Scientist: The target is an organic solvent tolerance-like N-terminal domain-containing protein from unclassified Rhodospirillales, possibly just one domain of it, and the binder is a 69-residue minibinder.

Target sequence: MTRFLAKPAAALAALVAIFTAPAFADDAFTLRCRVTETETIDSGNPASRAHVFAATLDLKARKFYVFEDSARKYQSGRIEAIHAAGTEVVQLTPPSEFRHGTERVSASGLRLDLRTLVLSEDSILRDGRMTIETDWSGACAKATFRPLPAK

Starting binder: MKKFEDMTVDELVITAYKNKYRIRYGNPSKEKIKREIIEVLEELISLNPDFNLFSYIPSLYFFSLEITA

The two are predicted to dock like this:
Amino acid sequence: MTRFLAKPAAALAALVAIFTAPAFADDAFTLRCRVTETETIDSGNPASRAHVFAATLDLKARKFYVFEDSARKYQSGRIEAIHAAGTEVVQLTPPSEFRHGTERVSASGLRLDLRTLVLSEDSILRDGRMTIETDWSGACAKATFRPLPAK
Amino acid sequence: MKKFEDMTVDELVITAYKNKYRIRYGNPSKEKIKREIIEVLEELISLNPDFNLFSYIPSLYFFSLEITA
């Protein structure tokens, strides 16, 4: 659905076209991402696994949605707010920290590079003297548009 | 089991993160750890309808799919 183009754009199409930046004509798009997750315990040898998913971003509305066709039992997809959208990097999820006693998990938040379509995120568990680092890095590619679900 | 019912969001996230490593790299009974993870996930989801593990730690979200598939 092209709802952002279908609003009263017919009446104001010429004016909107004047203000539309050609390099970023699409404000909403769908990505298919292949991400490698790498985990390292106490500077040991890293272990890796892959994740594949699709997501739609709407940069004007500052919303995104990760498609979750397989997660029907415990979690369903939700339209999320984009934490910060720059001209070169989109911070999809905020940095976060969770603490209990001497235990801490921190995460940098999911970041998308708009030029390379590289997606990345880092998190670390500290529990006493043990550390577990979990790093995401991977490439996304534009895919057939899937609109954000109706709310 | 009531032990997760009394945990804060912070405690539940830390527990889920640690149990991810126990299942992937540990040698304990995987069935006990899988039940524990399912209970943690259910408690996190029950905190409110807007909870989304992806928004907290995306790697935990994909781990939850792995163990519930």

What is the site like?

Colleague: It is mostly strands, mixing nonpolar target residues such as F98, V105 and W136 with acidic ones such as E39 and E103. All structures and binding effects here are computed, not measured. Each design edits the reference, the best binder so far.

Scientist: Take Y17V, R35K and Y61W. Binder Y17 hydrogen-bonds to target S123 and T134, Y61 to target E68, and R35 has no steady partner.

Colleague: Predicted binding is unchanged, so the start remains the reference. V17 loses those bonds but still rests against target V105 and L125, while W61 adds target V66. Packing may offset the missing bonds.

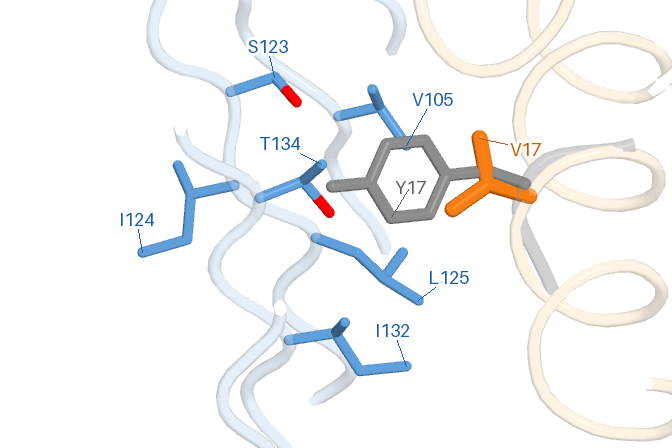
Y17V beside target V105, S123, L125 and T134, with the old side chain gray, the new one orange and target residues blue. Here and below, any dashes link polar atoms that lie close in one sampled model; a bond that most other predictions lack is treated as absent in the text.

Scientist: What about N52Y and P58K? Binder N52 hydrogen-bonds to target E80, and P58 lies against target E121 and W136.

Colleague: Predicted affinity decreases. No reliable pose emerges, so contacts cannot show which edit is responsible.

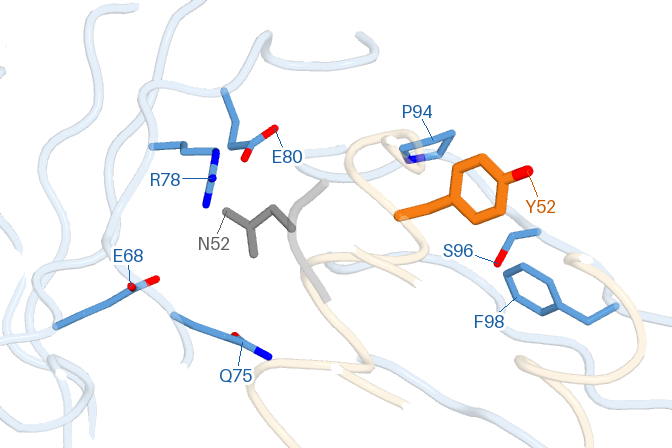
N52Y overlaid on the reference pose, near target Q75, R78 and E80.

Scientist: And V13D, F51I, F54L and S59M? Binder V13 touches target F98, F51's backbone bonds to target R78, F54 sits among target F64, V66, T93 and L110, and S59 meets target W136.

Colleague: There is a large predicted loss, and the placement is uncertain. Burying aspartate against target F98 could be costly, though that edit isn't isolated.

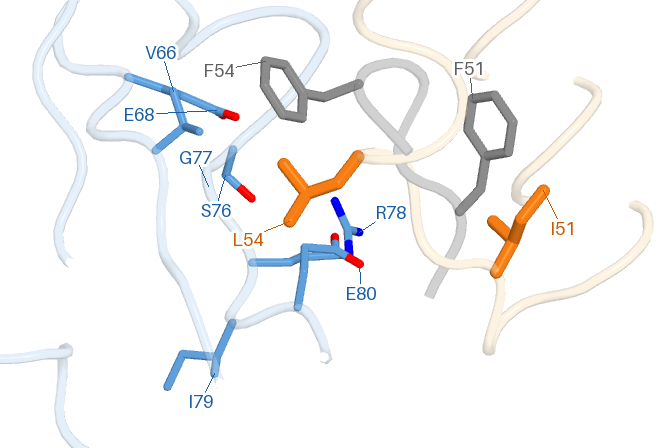
F54L and F51I overlaid on the reference pose, near target V66, R78 and E80.

Scientist: Consider K18E with F54N. Binder K18 forms salt bridges with target E103 and D127, and F54 occupies that largely nonpolar patch.

Colleague: Predicted binding is greatly reduced, without a dependable pose. Glutamate probably repels the acids, and asparagine may suit the patch poorly.

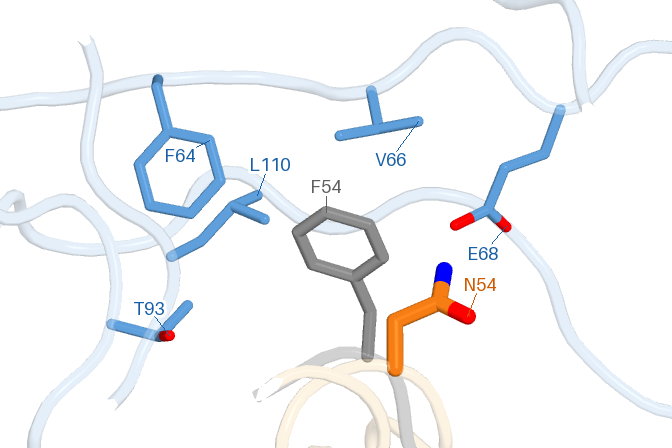
F54N overlaid on the reference pose, among target F64, V66, T93 and L110.

Scientist: What of K18F and F51L, at those same salt bridges and the backbone bond to target R78?

Colleague: Predicted affinity decreases. F18 touches target M130 instead of pairing with the acids, and L51 only grazes target R78. Either lost interaction could matter.

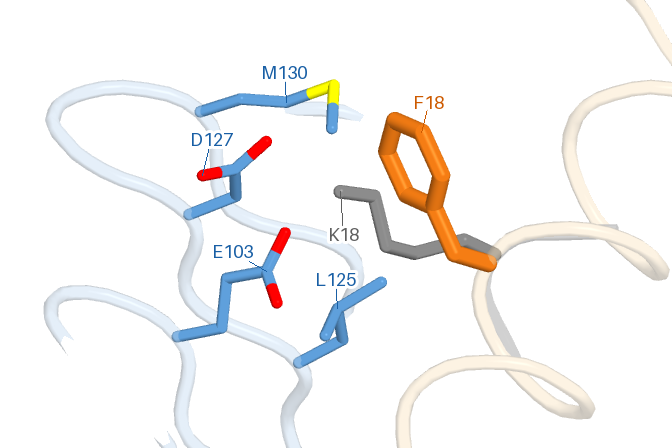
K18F near target E103, D127 and M130.

Scientist: Now I38F and F62N. Binder I38 skims target Y74, while F62, in the third helix, meets target H51, F53 and W136.

Colleague: Predicted binding holds level. F38 has no lasting contact, and N62 retains target H51 and W136, suggesting that a ring is dispensable there.

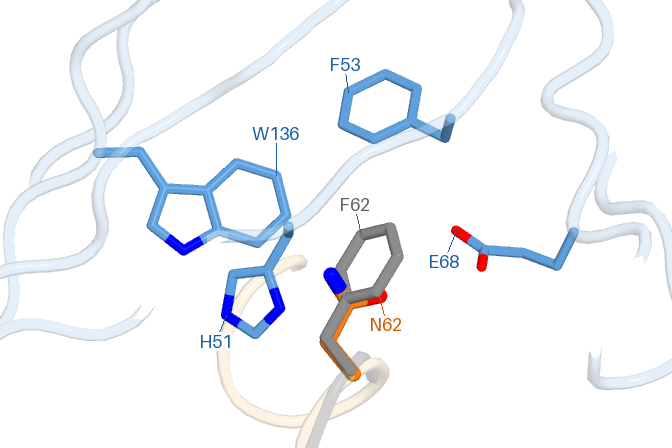
F62N beside target H51, F53 and W136.

Scientist: How about E11D, I14L, Y25F and F62L? Binder E11 hydrogen-bonds to target H100 and Y25 to target E39. I14 nestles against target F98, H100 and V105, and F62 against those same target rings.

Colleague: Predicted affinity decreases sharply, and the pose is unreliable. Since position 62 tolerates asparagine, I suspect altered shape or hydrogen bonding along the first helix.

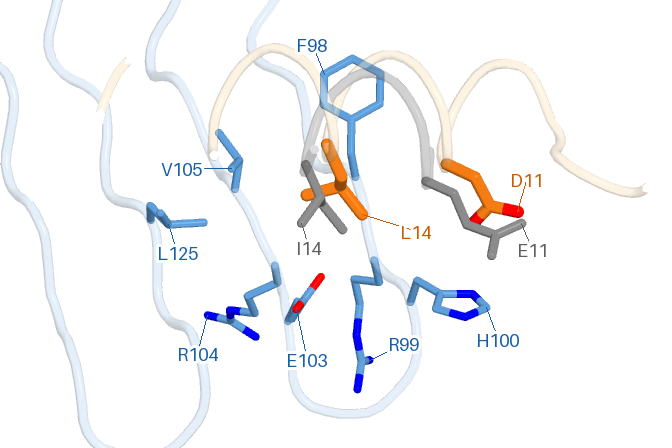
I14L and E11D near target F98, H100 and V105.

Scientist: Take I38V and Y61R, where the old residues brush target Y74 and hydrogen-bond to target E68, respectively.

Colleague: There is no clear predicted change. V38 rests on target Y74 and R61 forms a salt bridge with target E68, but contacts lost elsewhere may cancel any benefit.

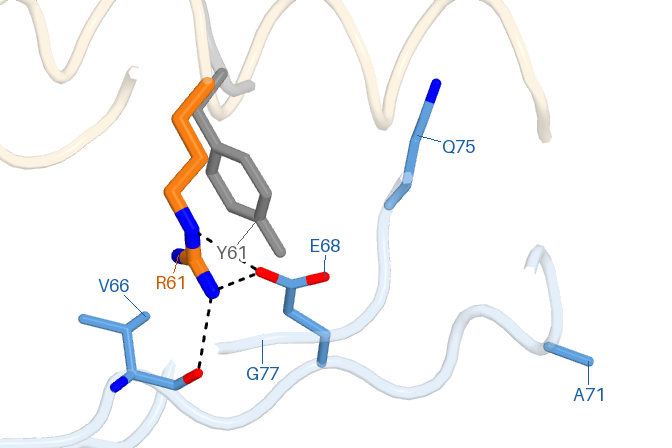
Y61R beside target V66, E68 and Q75.

Scientist: And Y17R, K20L, D50N and F54L? Binder Y17 and K20 bond to target T134, K20 also pairs with target E39, D50 grazes target R78, and F54 fills its patch.

Colleague: Predicted binding is unchanged. L20 loses contact, but R17 takes over the bridge to target E39, perhaps compensating. N50 hydrogen-bonds to target R78, and L54 keeps target V66 and L110.

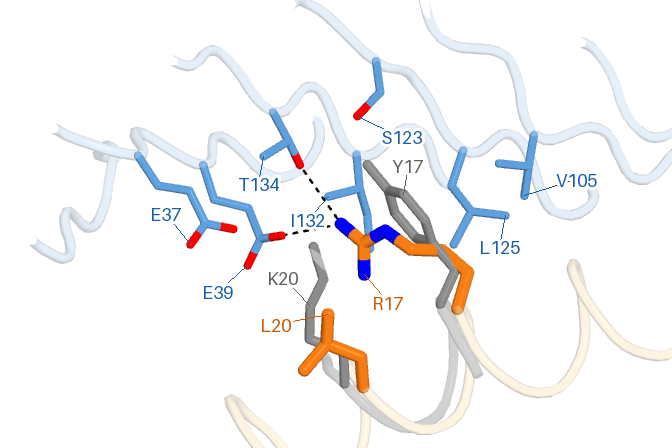
Y17R and K20L near target E39, L125 and T134.

Scientist: What happens with Y21V and S55H? Binder Y21 lies on target E39, I41 and I132 and bonds to target T134, while S55 bonds to target E80.

Colleague: Predicted binding is reduced. The binder sits differently and neither new residue holds a contact, so the old pair may help position it.

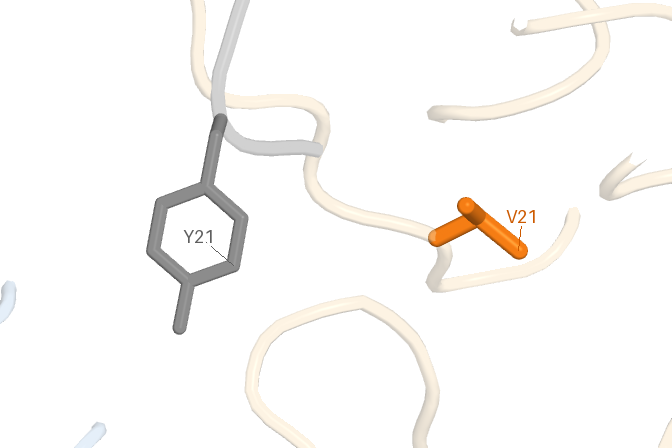
Y21V, with the old binder overlaid on the new pose.

Scientist: Consider K20V, D50S and F54L, again facing target E39, R78 and the nonpolar patch.

Colleague: Predicted affinity stays about the same. V20 loses contact, S50 only brushes target R78, and L54 meets target F64 and V66. Apparently K20's bridge is expendable and leucine is hydrophobic enough at 54.

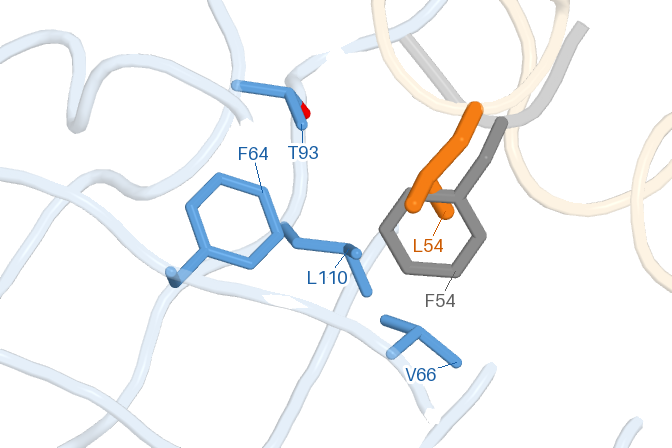
F54L among target F64, V66, T93 and L110.

Scientist: How about S46K, L47Q, I57L and Y61W? Binder S46 and L47 lack steady partners, I57 touches target F98, and Y61 meets target E68 and Q75.

Colleague: Predicted affinity increases, and this becomes the reference. L57 reaches target V105 as well as F98, W61 packs against target E68 and Q75, and K46 and Q47 stay off the interface. Fuller nonpolar packing may help, but no single edit can take the credit.

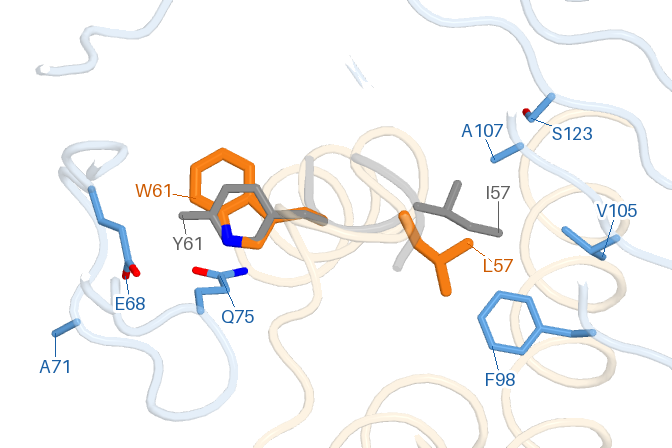
Y61W and I57L near target E68, Q75, F98 and V105.

Scientist: Now S55R, L57I and P58A. Binder S55 bonds to target E80 and T93, L57 covers target F98 and V105, and P58 meets target L110, E121 and W136.

Colleague: The predicted loss is large, leaving no trustworthy pose. Isoleucine already serves at 57 in the starting binder, so bulky arginine or the loss of proline's rigidity seems a likelier cause.

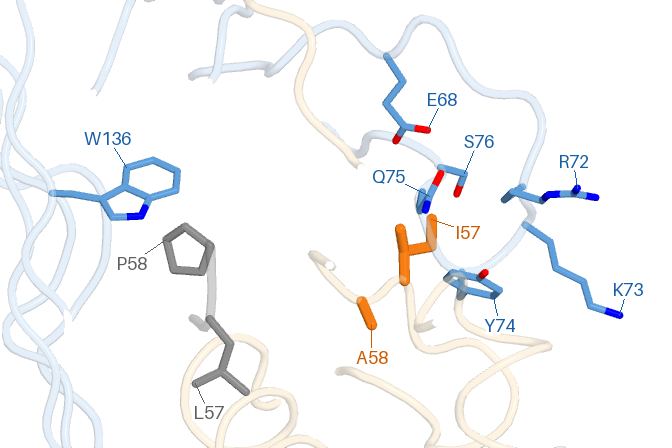
L57I and P58A overlaid on the reference pose, with target E68, Y74, Q75 and W136.

Scientist: What of Y21L and P49E? Binder Y21 hydrogen-bonds to target E39 and T134, and P49 skims target R78.

Colleague: Predicted binding is about the same, so the reference stands. The pose shifts and neither new residue engages the target. The contacts don't explain why this costs nothing.

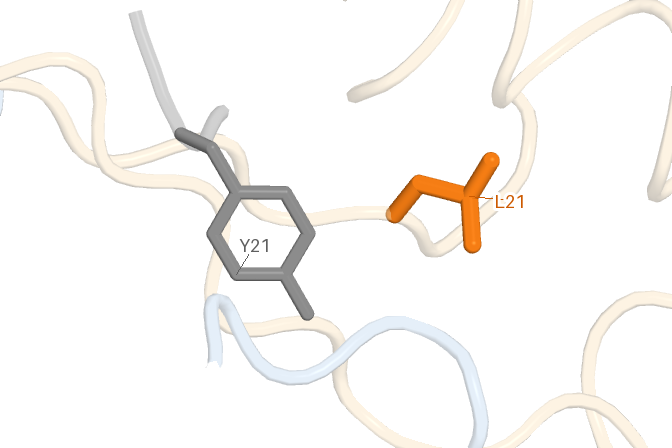
Y21L, with the old binder overlaid on the new pose.

Scientist: Take E11M, Y17R, R24K and D50I. Binder E11 bonds to target H100, Y17 covers target V105 and L125, R24 bridges target E37 and E39, and D50 brushes target R78.

Colleague: Predicted binding is much reduced, with the placement unresolved. Lysine may not span both acids as arginine does, though the other edits cloud that inference.

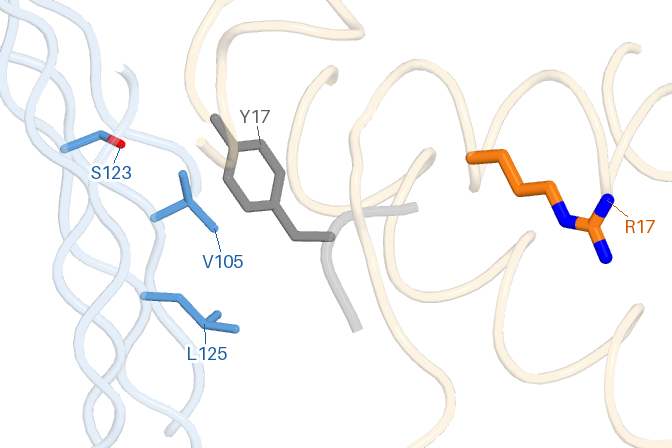
Y17R overlaid on the reference pose, beside target V105, S123 and L125.

Scientist: And E11L with I38V, at the hydrogen bond to target H100 and the faint contact with target Y74?

Colleague: Neither a gain nor a loss is predicted. L11 still leans on target H100, suggesting that packing suffices there.

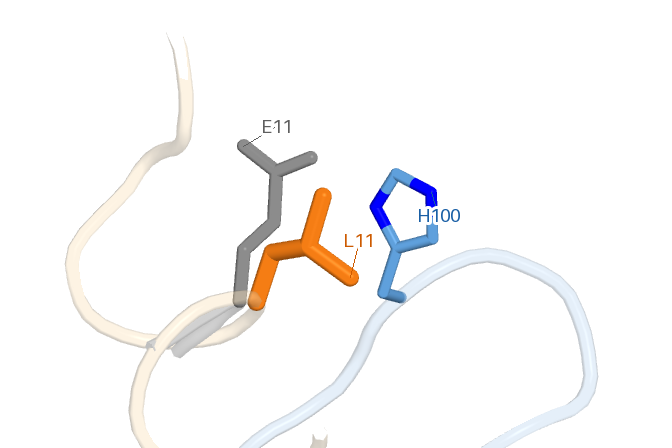
E11L beside target H100.

Scientist: Consider L41F and Y56L. Binder L41, in the second helix, touches target Y74, and Y56, in the following loop, touches target S96.

Colleague: Predicted binding is improved, and both edits enter the reference. F41 keeps target Y74, L56 settles against target F98, and binder N52 and L53 gain hydrogen bonds to the target backbone. The loop may be better seated, through either edit.

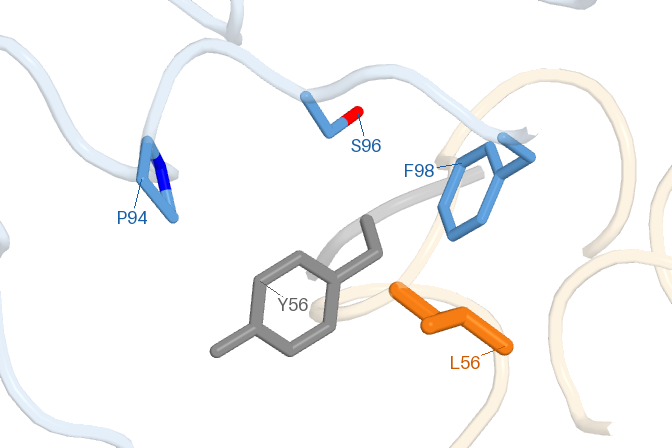
Y56L near target P94, S96 and F98.

Scientist: What about Y17V and S64K? Binder Y17 covers target V105, L125 and I132 and bonds to target S123 and T134, while S64 meets target Y74 and Q75.

Colleague: This gives a predicted loss. V17 keeps only target V105 and L125, and K64 bonds to target Y74's backbone, while binder F41 and I45 leave that tyrosine. The contacts don't single out a cause.

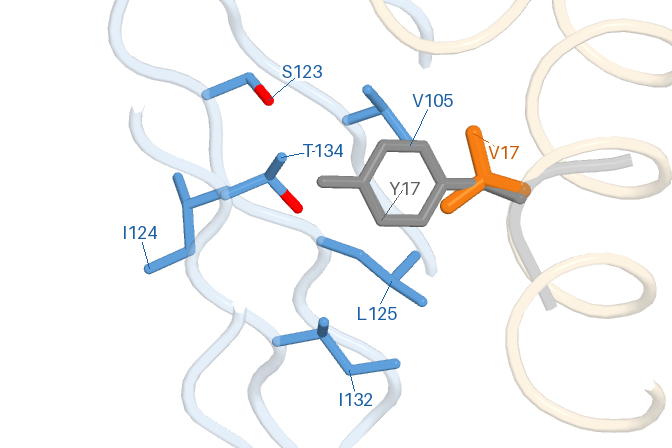
Y17V among target V105, S123, L125 and T134.

Scientist: And Y17V with N19L and S29G? Binder Y17 has those same partners, while N19 and S29 have no steady ones.

Colleague: Predicted affinity increases, making this the reference. V17 again touches target V105 and L125, L19 and G29 stay off the interface, and binder F54 adds target Q75 and T93. Contacts with target Y74 disappear here too, so they hardly explain the previous loss. Y17V's mixed outcomes suggest that its companion edits matter, perhaps through the binder's own fold.

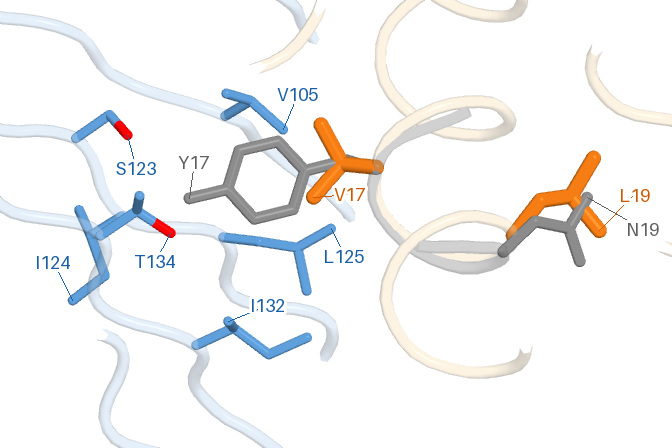
Y17V and N19L, with target V105, L125 and I132.

Scientist: Which design is best overall?

Colleague: That one, with a large predicted gain over the start and a confidently modelled interface. It carries Y17V, N19L, S29G, L41F, S46K, L47Q, Y56L, I57L and Y61W.

Its sequence: MKKFEDMTVDELVITAVKLKYRIRYGNPGKEKIKREIIEVFEELIKQNPDFNLFSLLPSLWFFSLEITA

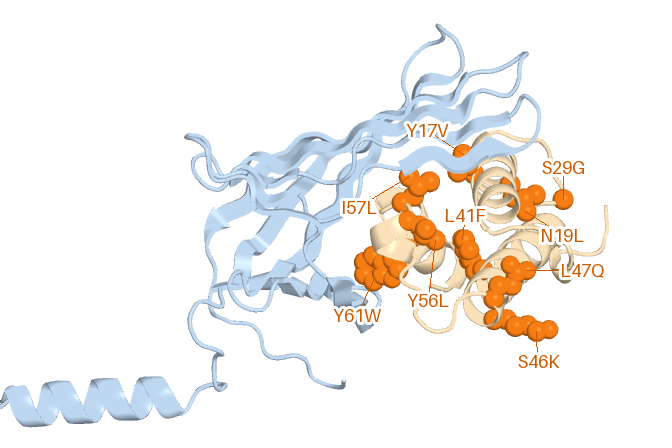
The final complex, with the target pale blue, the binder pale orange and side chains differing from the start as orange spheres.

Scientist: So what does this target want from a binder?

Colleague: The predictions favor a first helix with nonpolar V13 and I14 against target F98, and positive K18 and R24 facing the target's acidic pairs, E103 with D127 and E37 with E39. Tyrosine at binder 21 seems to hold the pose. In the loop, they favor phenylalanine or leucine at 54 near target V66, and leucines at 56 and 57. In the third helix, they favor P58 against target W136 and a large side chain at 61 beside target E68.

Binder positions 11, 17, 20 and 62 can accept different chemistry. The edits come in groups, so the cautions are inferences: avoid charge at 13, a polar residue at 54, removing the positive charge at 18, and replacing binder F51, S55 or P58.